# Fitting an antibody Fv to an AsnC/Lrp ligand-binding domain

An arginine on a β-strand of the target lay against two aromatic rings of the starting antibody and paired with one of its aspartates. The target was an AsnC/Lrp transcription regulator ligand-binding domain-containing protein from Nitrososphaerota. All structures and outcomes here were computed rather than measured, so every effect on binding is a prediction.

Target: MAVQAYVFITTRAGKAKDVAEQVGKISGCRLACMITGRYDVLVLIEAEDLKKLTDTVLSKIHTIDGVERTETAIVV

Starting Fv: VH: QVQLVQSGAEVKKPGASVKVSCKAFGYTFTRYSMHWVRQAPGQGLEWVGWIYPKFGVAKYAQKFQGRVTMTRDTSISTAYMELSRLRSDDTAVYYCARTGLYGSQDYFGVWGQGTMVTVSS VL: DIQMTQSPSSVSASVGDRVTIACRASQDIDDYLNWYQQRPGKAPQLLIYAADNLQSGVPSRFSGSGSGTDFTLTINSLQPEDFATYYCQQSYLKPFTFGGGTKLEIK

The predicted pose of the binder on its target:
Amino acid sequence: MAVQAYVFITTRAGKAKDVAEQVGKISGCRLACMITGRYDVLVLIEAEDLKKLTDTVLSKIHTIDGVERTETAIVV
Amino acid sequence: QVQLVQSGAEVKKPGASVKVSCKAFGYTFTRYSMHWVRQAPGQGLEWVGWIYPKFGVAKYAQKFQGRVTMTRDTSISTAYMELSRLRSDDTAVYYCARTGLYGSQDYFGVWGQGTMVTVSS
Amino acid sequence: DIQMTQSPSSVSASVGDRVTIACRASQDIDDYLNWYQQRPGKAPQLLIYAADNLQSGVPSRFSGSGSGTDFTLTINSLQPEDFATYYCQQSYLKPFTFGGGTKLEIK
């Protein structure tokens, strides 16, 4: 069974829309939308296992211009 | 066993709309992305868009923006693609395809049988 | 959008031949490359995912290779059922685009 995680992203000012759009294009991404509050973008990602999720999908998210911090919550 | 069954062939006039259905069997419908791909007669495959059934959130290839809507009904495990303002060059077989996953990579592991949509005056 | 260029567009071959089909991406896509087979009148079927992994049930005469921008599908010892059209597809970034296809015909 594949592993799912929610990723909460903090972006640079004015970058939330661009980040949500770019993250949404990544393979393994199931949802990317702007949100209000402490974080700017909410993402749902999926991978075959936890190691793949952290090593590949999260790495790609961090390469996107405007991403400052991420916090990941694994779906149980 | 995992299967995608699509609605039957449609013949439409230019300017009309068509709604193609794709019913899923043998798996948890809300846990997998559904993509739509079309193929004009004698031509290659063209990605139209995708939906994530859990949330009903969809995105479309740029050339279809404003004309395509992808939806689903989770109570009957069915995805839909509606294409409006049809033109003759929308004549194609429309496929639904469910993703599989390898590592973090999507691939289209299960395909529907296709729905022929013919647009003629 | 990532453009996928497939060559040749068609190839004529005999049973028993080795056939090689090329696919090139307009940017680096790592190994996010899938191959599909489409027999006449049928839906496409997955052959190879992640550049070089055979889907369950696919004969070992099929193999894939490559990474980055250049990818190859090879069919060793062509069989009658292999006469079909083959498509590459990148799954690196949406839209997940396809190559133009290679039609493999009996000589």

Numbering runs sequentially along each chain, and each round began from the running best.

## Round 1: heavy-chain T99→V

Heavy-chain T99, in CDR-H3, only grazed target R30. Against the target, the T99→V form was predicted to perform better than the starting design, and it became the running best. Valine made equally little contact, so the contacts did not explain the gain. Exchanging a hydroxyl for a methyl may have improved packing within the antibody.

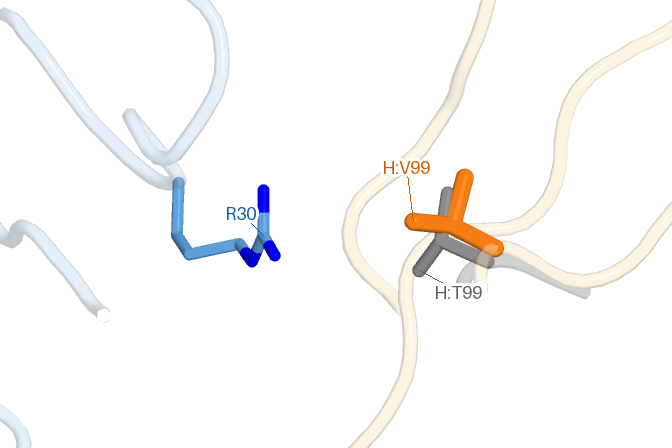
Heavy-chain T99→V beside target R30, with the old side chain gray, the new one orange and the target blue. These views use one predicted model apiece and draw its polar contacts as dashes; some don't hold up in repeat predictions, and the text doesn't count them.

## Round 2: light-chain Y92→D + F96→Y

In CDR-L3, Y92 rested against target K60 and shared a backbone hydrogen bond with target S27, which F96 also touched. There was reason to expect that Y92→D + F96→Y made binding stronger, and both mutations were kept.

D92 retained the backbone bond and formed a salt bridge with K60, while Y96 hydrogen-bonded to S27. Heavy-chain D106 lost side-chain bonds to target S27 and G28. A carboxylate suits a lysine and a hydroxyl suits a serine, so either mutation could have supplied the benefit.

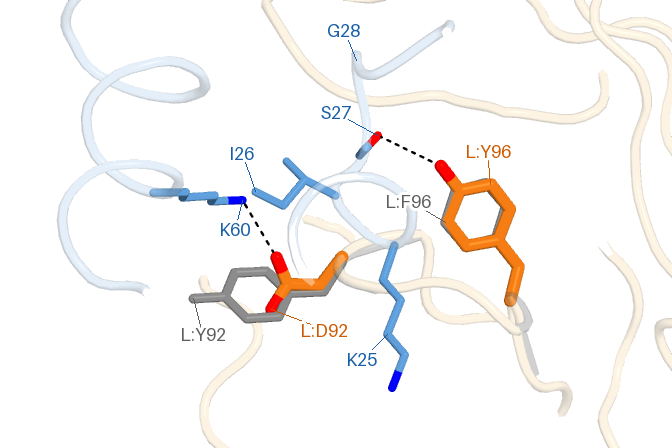
Light-chain Y92→D + F96→Y with target K25, I26, S27, G28 and K60.

## Round 3: heavy-chain S33→I

S33, in CDR-H1, lay just within reach of target R30. In the S33→I variant, the binder's modelled hold was far weaker, so serine stayed. Isoleucine pressed against R30, and light-chain K94 now lay near that arginine. Crowding and repulsion between positive charges probably outweighed the added contact.

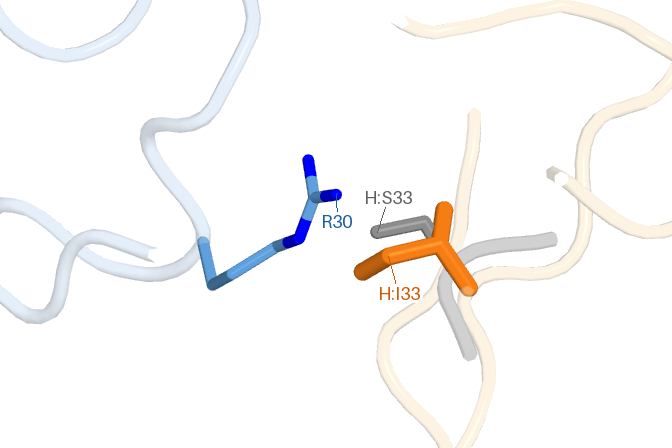
Heavy-chain S33→I beside target R30.

## Round 4: light-chain S91→H

S91, in CDR-L3, hydrogen-bonded through its backbone to target S27. When S91→H was introduced into the running best, predicted binding declined sharply, and the mutation was dropped. The backbone bond survived, but light-chain Y32 now touched target K60 without hydrogen-bonding to it. The larger histidine may have displaced its neighbours.

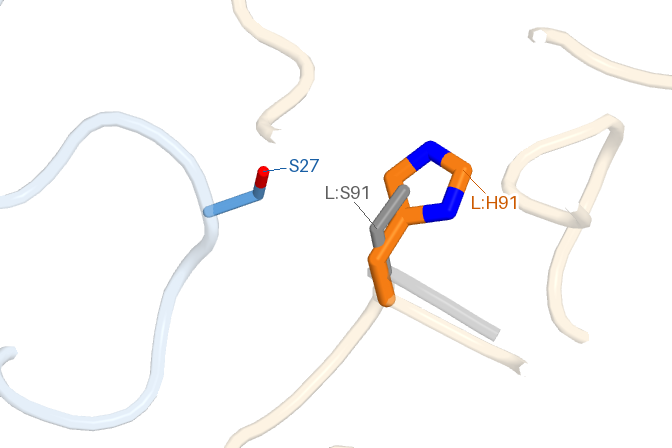
Light-chain S91→H beside target S27.

## Round 5: heavy-chain W50→S + F55→W + V99→A

In CDR-H2, W50 lay against target R30 and F55 against target L31 and L44, while V99 of CDR-H3 brushed R30. The computed consequence of W50→S + F55→W + V99→A was weakened binding, and the set was discarded.

Neither S50 nor A99 kept a stable target contact, and W55 met target Q4 and L44. Heavy-chain Y52 traded its L44 contact for a hydrogen bond to target E46. Light-chain K94 lost its bond to target G24 and sat near R30. Stripping the packing around R30 was a plausible cause, though no mutation was tested alone.

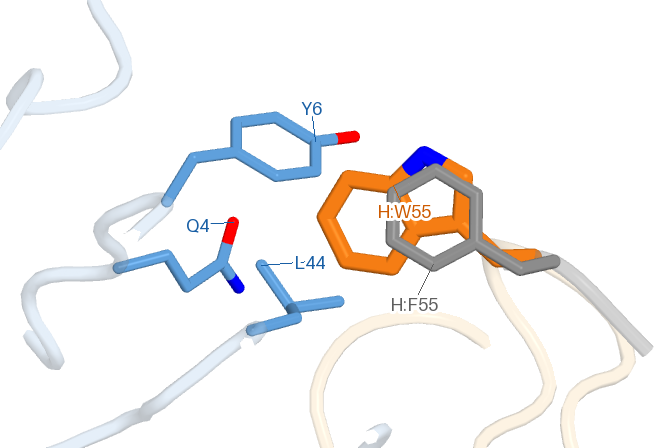
Heavy-chain F55→W with target Q4, Y6 and L44, the old binder superimposed on the new pose.

## Round 6: heavy-chain F55→I + L101→Y + light-chain L93→D

Heavy-chain F55 contacted target L31 and L44, and L101, in CDR-H3, contacted target E46 and A47. Light-chain L93, in CDR-L3, covered target K25 and I26. The F55→I + L101→Y + L93→D form was predicted to perform far worse than the running best and was set aside. It could not be placed reliably on the target, leaving no contacts to interpret.

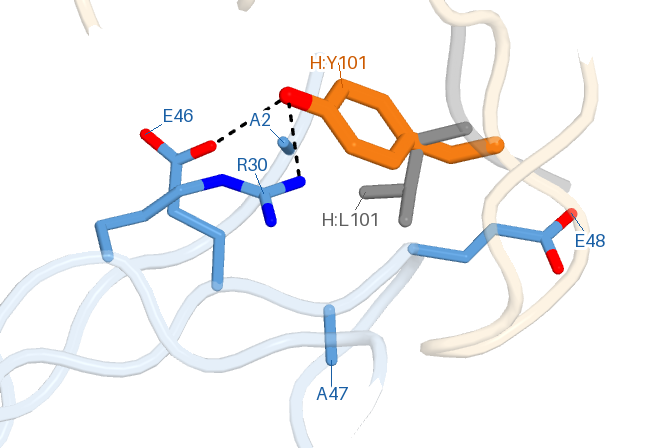
Heavy-chain L101→Y with target A2, R30, E46, A47 and E48.

## Round 7: heavy-chain G100→D + G103→R + S104→T

Within CDR-H3, G100 had no lasting target contact, G103 bonded through its backbone to target E48, and S104 hydrogen-bonded to target S27 and T56. There was reason to expect that G100→D + G103→R + S104→T strengthened binding, and this variant became the running best.

R103 kept the E48 bonds and lay along target K52. T104 exchanged the serine's hydrogen bonds for packing against target K52, T56 and V57, while D100 found no steady partner. Heavy-chain D106 settled against S27 and recovered its bond to the target G28 backbone. The arginine's long stem and the threonine's methyl probably covered the helix more fully, although the individual contributions were not separated.

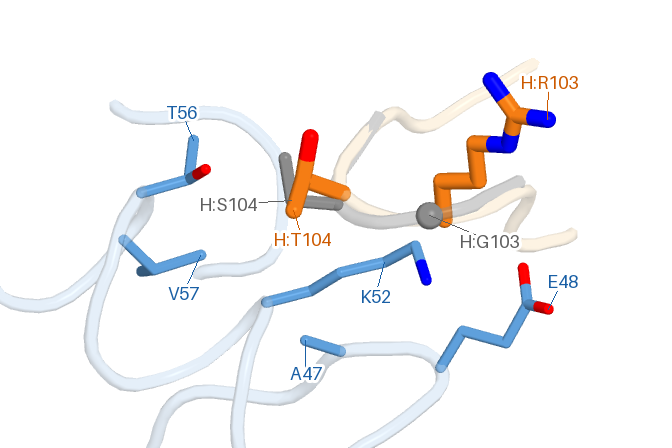
Heavy-chain G103→R + S104→T with target A47, E48, K52, T56 and V57.

## Round 8: heavy-chain F55→L + T104→S

F55 now touched target Y6 and L31, and T104 sat against target K52, T56 and V57. In the F55→L + T104→S variant, the predicted hold was much weaker, and neither mutation was kept. L55 retained only L31, and S104 only T56. Both smaller side chains gave up packing, and either loss might have been responsible.

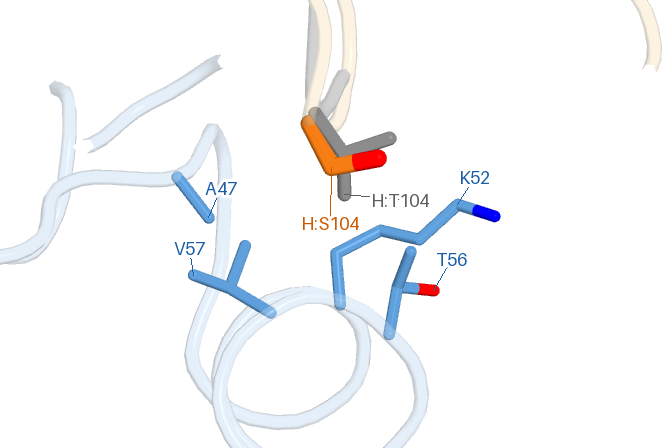
Heavy-chain T104→S with target A47, K52, T56 and V57.

## Round 9: heavy-chain L101→R + D106→L

L101 rested on target E46 and A47. D106, also in CDR-H3, formed a salt bridge with target R30 and hydrogen bonds with S27 and G28. When L101→R + D106→L was introduced, computed binding fell steeply, and the pair was rejected. No dependable bound arrangement emerged. Leucine cannot make a salt bridge, which suggested one cause, but R101 may also have fitted poorly.

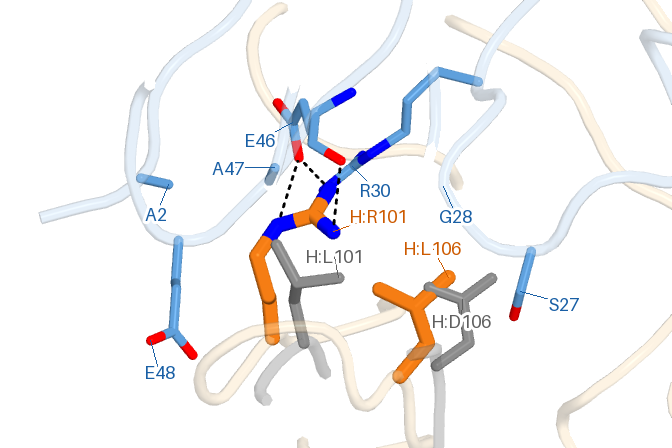
Heavy-chain L101→R + D106→L with target S27, G28, R30, E46 and A47.

## Round 10: heavy-chain Y52→T + V57→P + R103→G

In CDR-H2, Y52 hydrogen-bonded to target Q4 and leaned on R30 and L44, while heavy-chain V57 touched target L31. R103 engaged target E48 and K52. The predicted consequence of Y52→T + V57→P + R103→G was weakened binding, so the running best stood.

T52 reached only L31, which P57 scarcely met. G103 preserved the backbone bonds to E48 but lacked a side chain for K52. Reduced contact at any of these positions could have contributed.

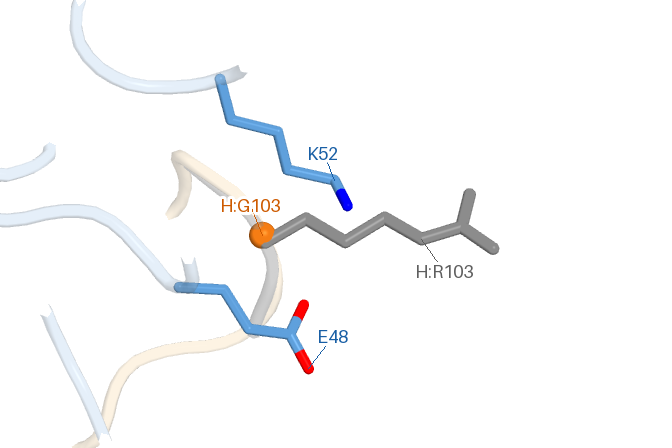
Heavy-chain R103→G with target E48 and K52.

## Round 11: heavy-chain W50→M + light-chain L93→Y

Heavy-chain W50 flanked target R30, and light-chain L93 lay over target K25 and I26. The W50→M + L93→Y form was modelled as performing worse than the running best and was not retained.

M50 hardly reached R30, whereas Y93 added target K60 and heavy-chain K59 gained contacts with target E21, G24 and K25. Heavy-chain R31 lost its salt bridge to target E46, and light-chain Y32 its hydrogen bond to K60. The new contacts apparently could not make up for those bonds and the broad tryptophan ring.

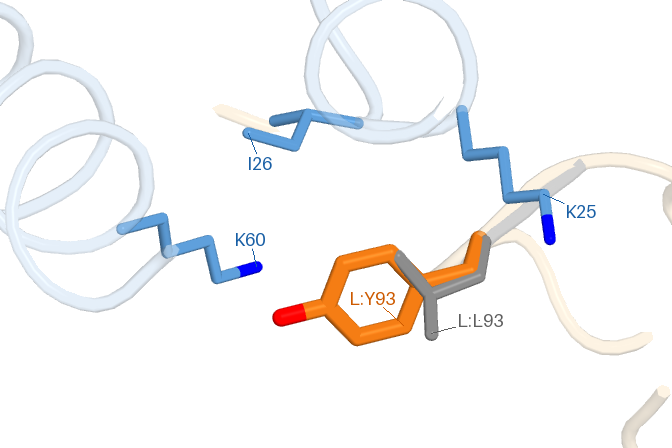
Light-chain L93→Y with target K25, I26 and K60.

## Round 12: heavy-chain F55→E + Q105→N + light-chain Y96→F

Heavy-chain F55 met target Y6 and L31. Q105, in CDR-H3, skimmed target S27, to which light-chain Y96 hydrogen-bonded. There was reason to expect that F55→E + Q105→N + Y96→F made binding weaker, and none was adopted.

E55 kept only L31, N105 remained marginal, and F96 merely brushed target K25 and S27. Likely costs were the charge placed against a hydrophobic patch and the missing hydroxyl at S27.

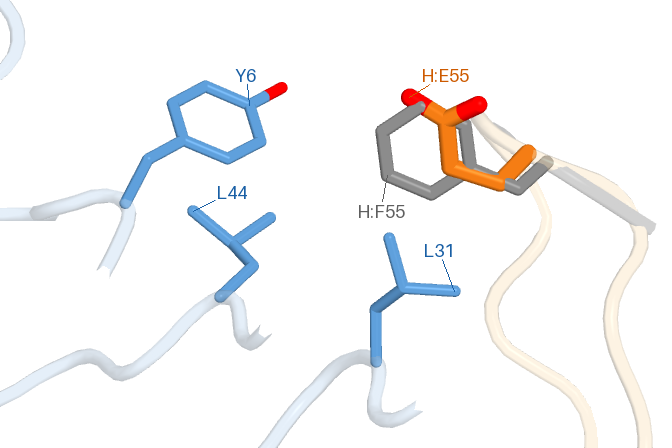
Heavy-chain F55→E with target Y6, L31 and L44.

## Round 13: heavy-chain D106→R

D106 linked target S27, G28 and R30. In the D106→R variant, the computed hold was far weaker, so aspartate remained. No trustworthy complex was obtained, but reversing the charge presumably turned attraction to R30 into repulsion while adding bulk. Unlike round 9, this round isolated the position.

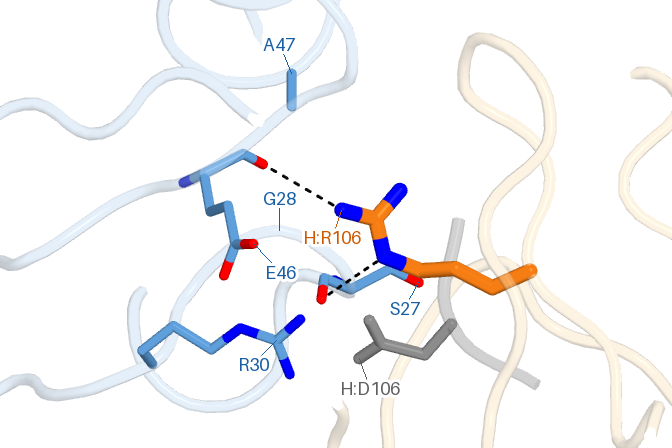
Heavy-chain D106→R with target S27, G28, R30, E46 and A47.

## Round 14: heavy-chain F55→I + T104→H + light-chain L93→D

Heavy-chain F55 covered target Y6 and L31, T104 met target K52, T56 and V57, and light-chain L93 touched target K25 and I26. When F55→I + T104→H + L93→D was introduced, predicted binding declined greatly, and the set was dropped.

I55 lost Y6 and D93 lost I26. H104 gained a backbone bond to target S27 but packed only against T56. Each position surrendered nonpolar contact, a plausible shared explanation.

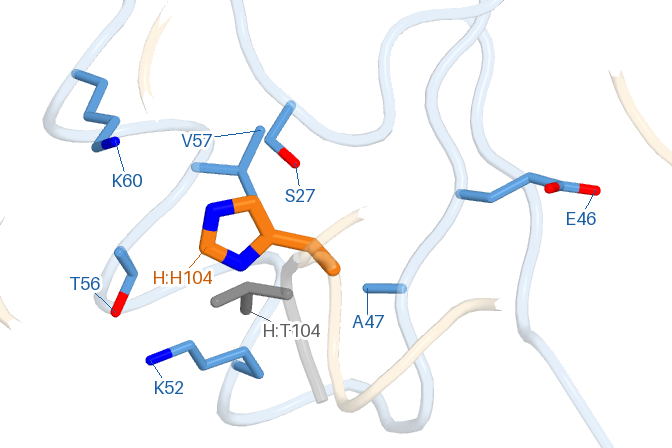
Heavy-chain T104→H with target S27, K52, T56, V57 and K60.

## Round 15: heavy-chain L101→F

L101 sat against target E46 and A47. The modelled consequence of L101→F was severely weakened binding, and leucine was retained. Phenylalanine kept both contacts and added target A2. At target S27, heavy-chain T104 gained a backbone bond while D106 lost its packing. These modest shifts did not readily explain so large a decline, though the rigid ring may have strained the loop.

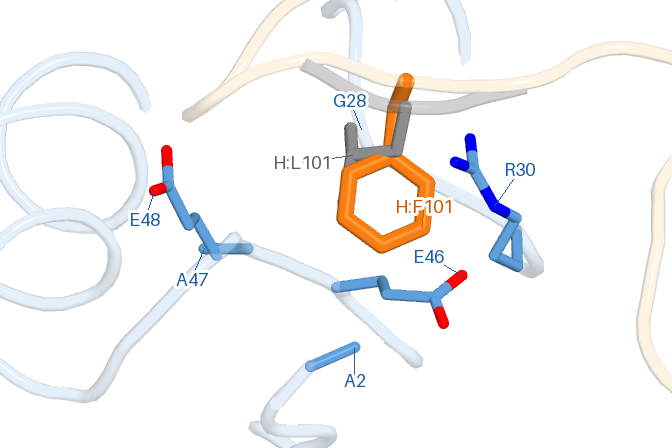
Heavy-chain L101→F with target A2, R30, E46 and A47.

## Round 16: heavy-chain Y52→W + light-chain Y96→M

Heavy-chain Y52 bonded to target Q4 and lay against R30 and L44, while light-chain Y96 bonded to target S27. The Y52→W + Y96→M form was predicted to perform far worse than the running best and was rejected.

W52 kept the packing without the Q4 bond, and M96 had no persistent contact. Heavy-chain K59 and T104 gained bonds to target A32 and S27, respectively, while D106 lost its packing against S27. Removing the tyrosine hydroxyls probably contributed to the decline.

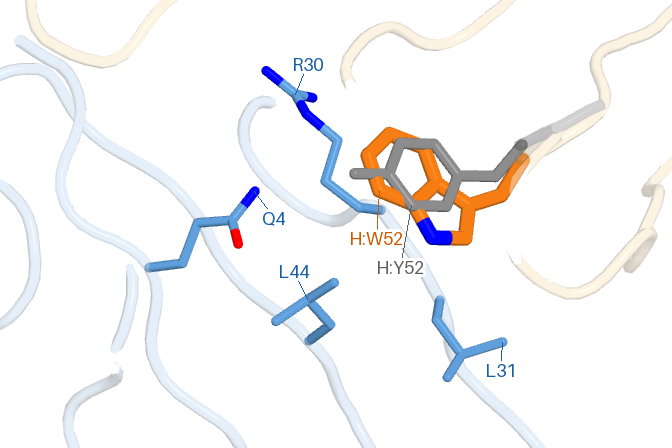
Heavy-chain Y52→W with target Q4, R30, L31 and L44.

## The final design and what the target favors

The overall best emerged in round 7, carrying heavy-chain T99→V + G100→D + G103→R + S104→T and light-chain Y92→D + F96→Y. Its predicted binding was far better than that of the starting Fv, and its interface was modelled with confidence.

Final Fv: VH: QVQLVQSGAEVKKPGASVKVSCKAFGYTFTRYSMHWVRQAPGQGLEWVGWIYPKFGVAKYAQKFQGRVTMTRDTSISTAYMELSRLRSDDTAVYYCARVDLYRTQDYFGVWGQGTMVTVSS VL: DIQMTQSPSSVSASVGDRVTIACRASQDIDDYLNWYQQRPGKAPQLLIYAADNLQSGVPSRFSGSGSGTDFTLTINSLQPEDFATYYCQQSDLKPYTFGGGTKLEIK

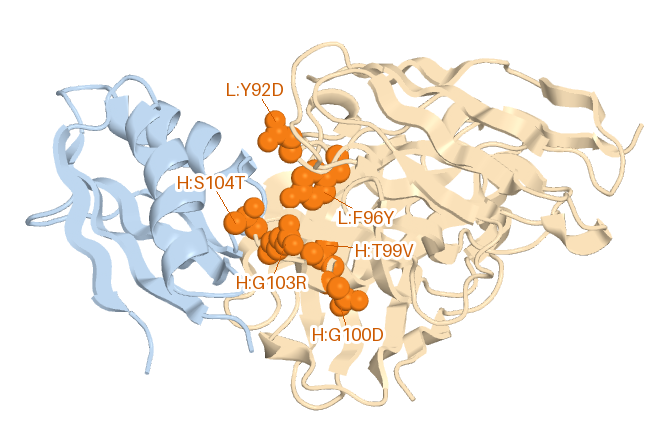
The final complex, with the target pale blue, the binder pale orange and the mutated side chains as orange spheres.

The predictions favored surrounding target R30 with an acid at heavy-chain 106 and the aromatic rings of heavy-chain W50 and Y52, with valine nearby at 99. Elsewhere on the heavy chain, they favored F55 against target Y6 and L31, L101 against target E46 and A47, and R103 and T104 along the helix bearing target K52.

On the light chain, they favored the Y96 hydroxyl at target S27, the D92 carboxylate and Y32 hydroxyl at target K60, and nonpolar L93 over target K25 and I26. Light-chain K94 bonded to the target backbone but was never varied. Many of these preferences came from combined mutations and remained tentative.

The clearest changes to avoid, each predicted to be very costly alone, were arginine at heavy-chain 106 and the bulkier side chains tried at heavy-chain 33, heavy-chain 101 and light-chain 91, even where they touched more of the target.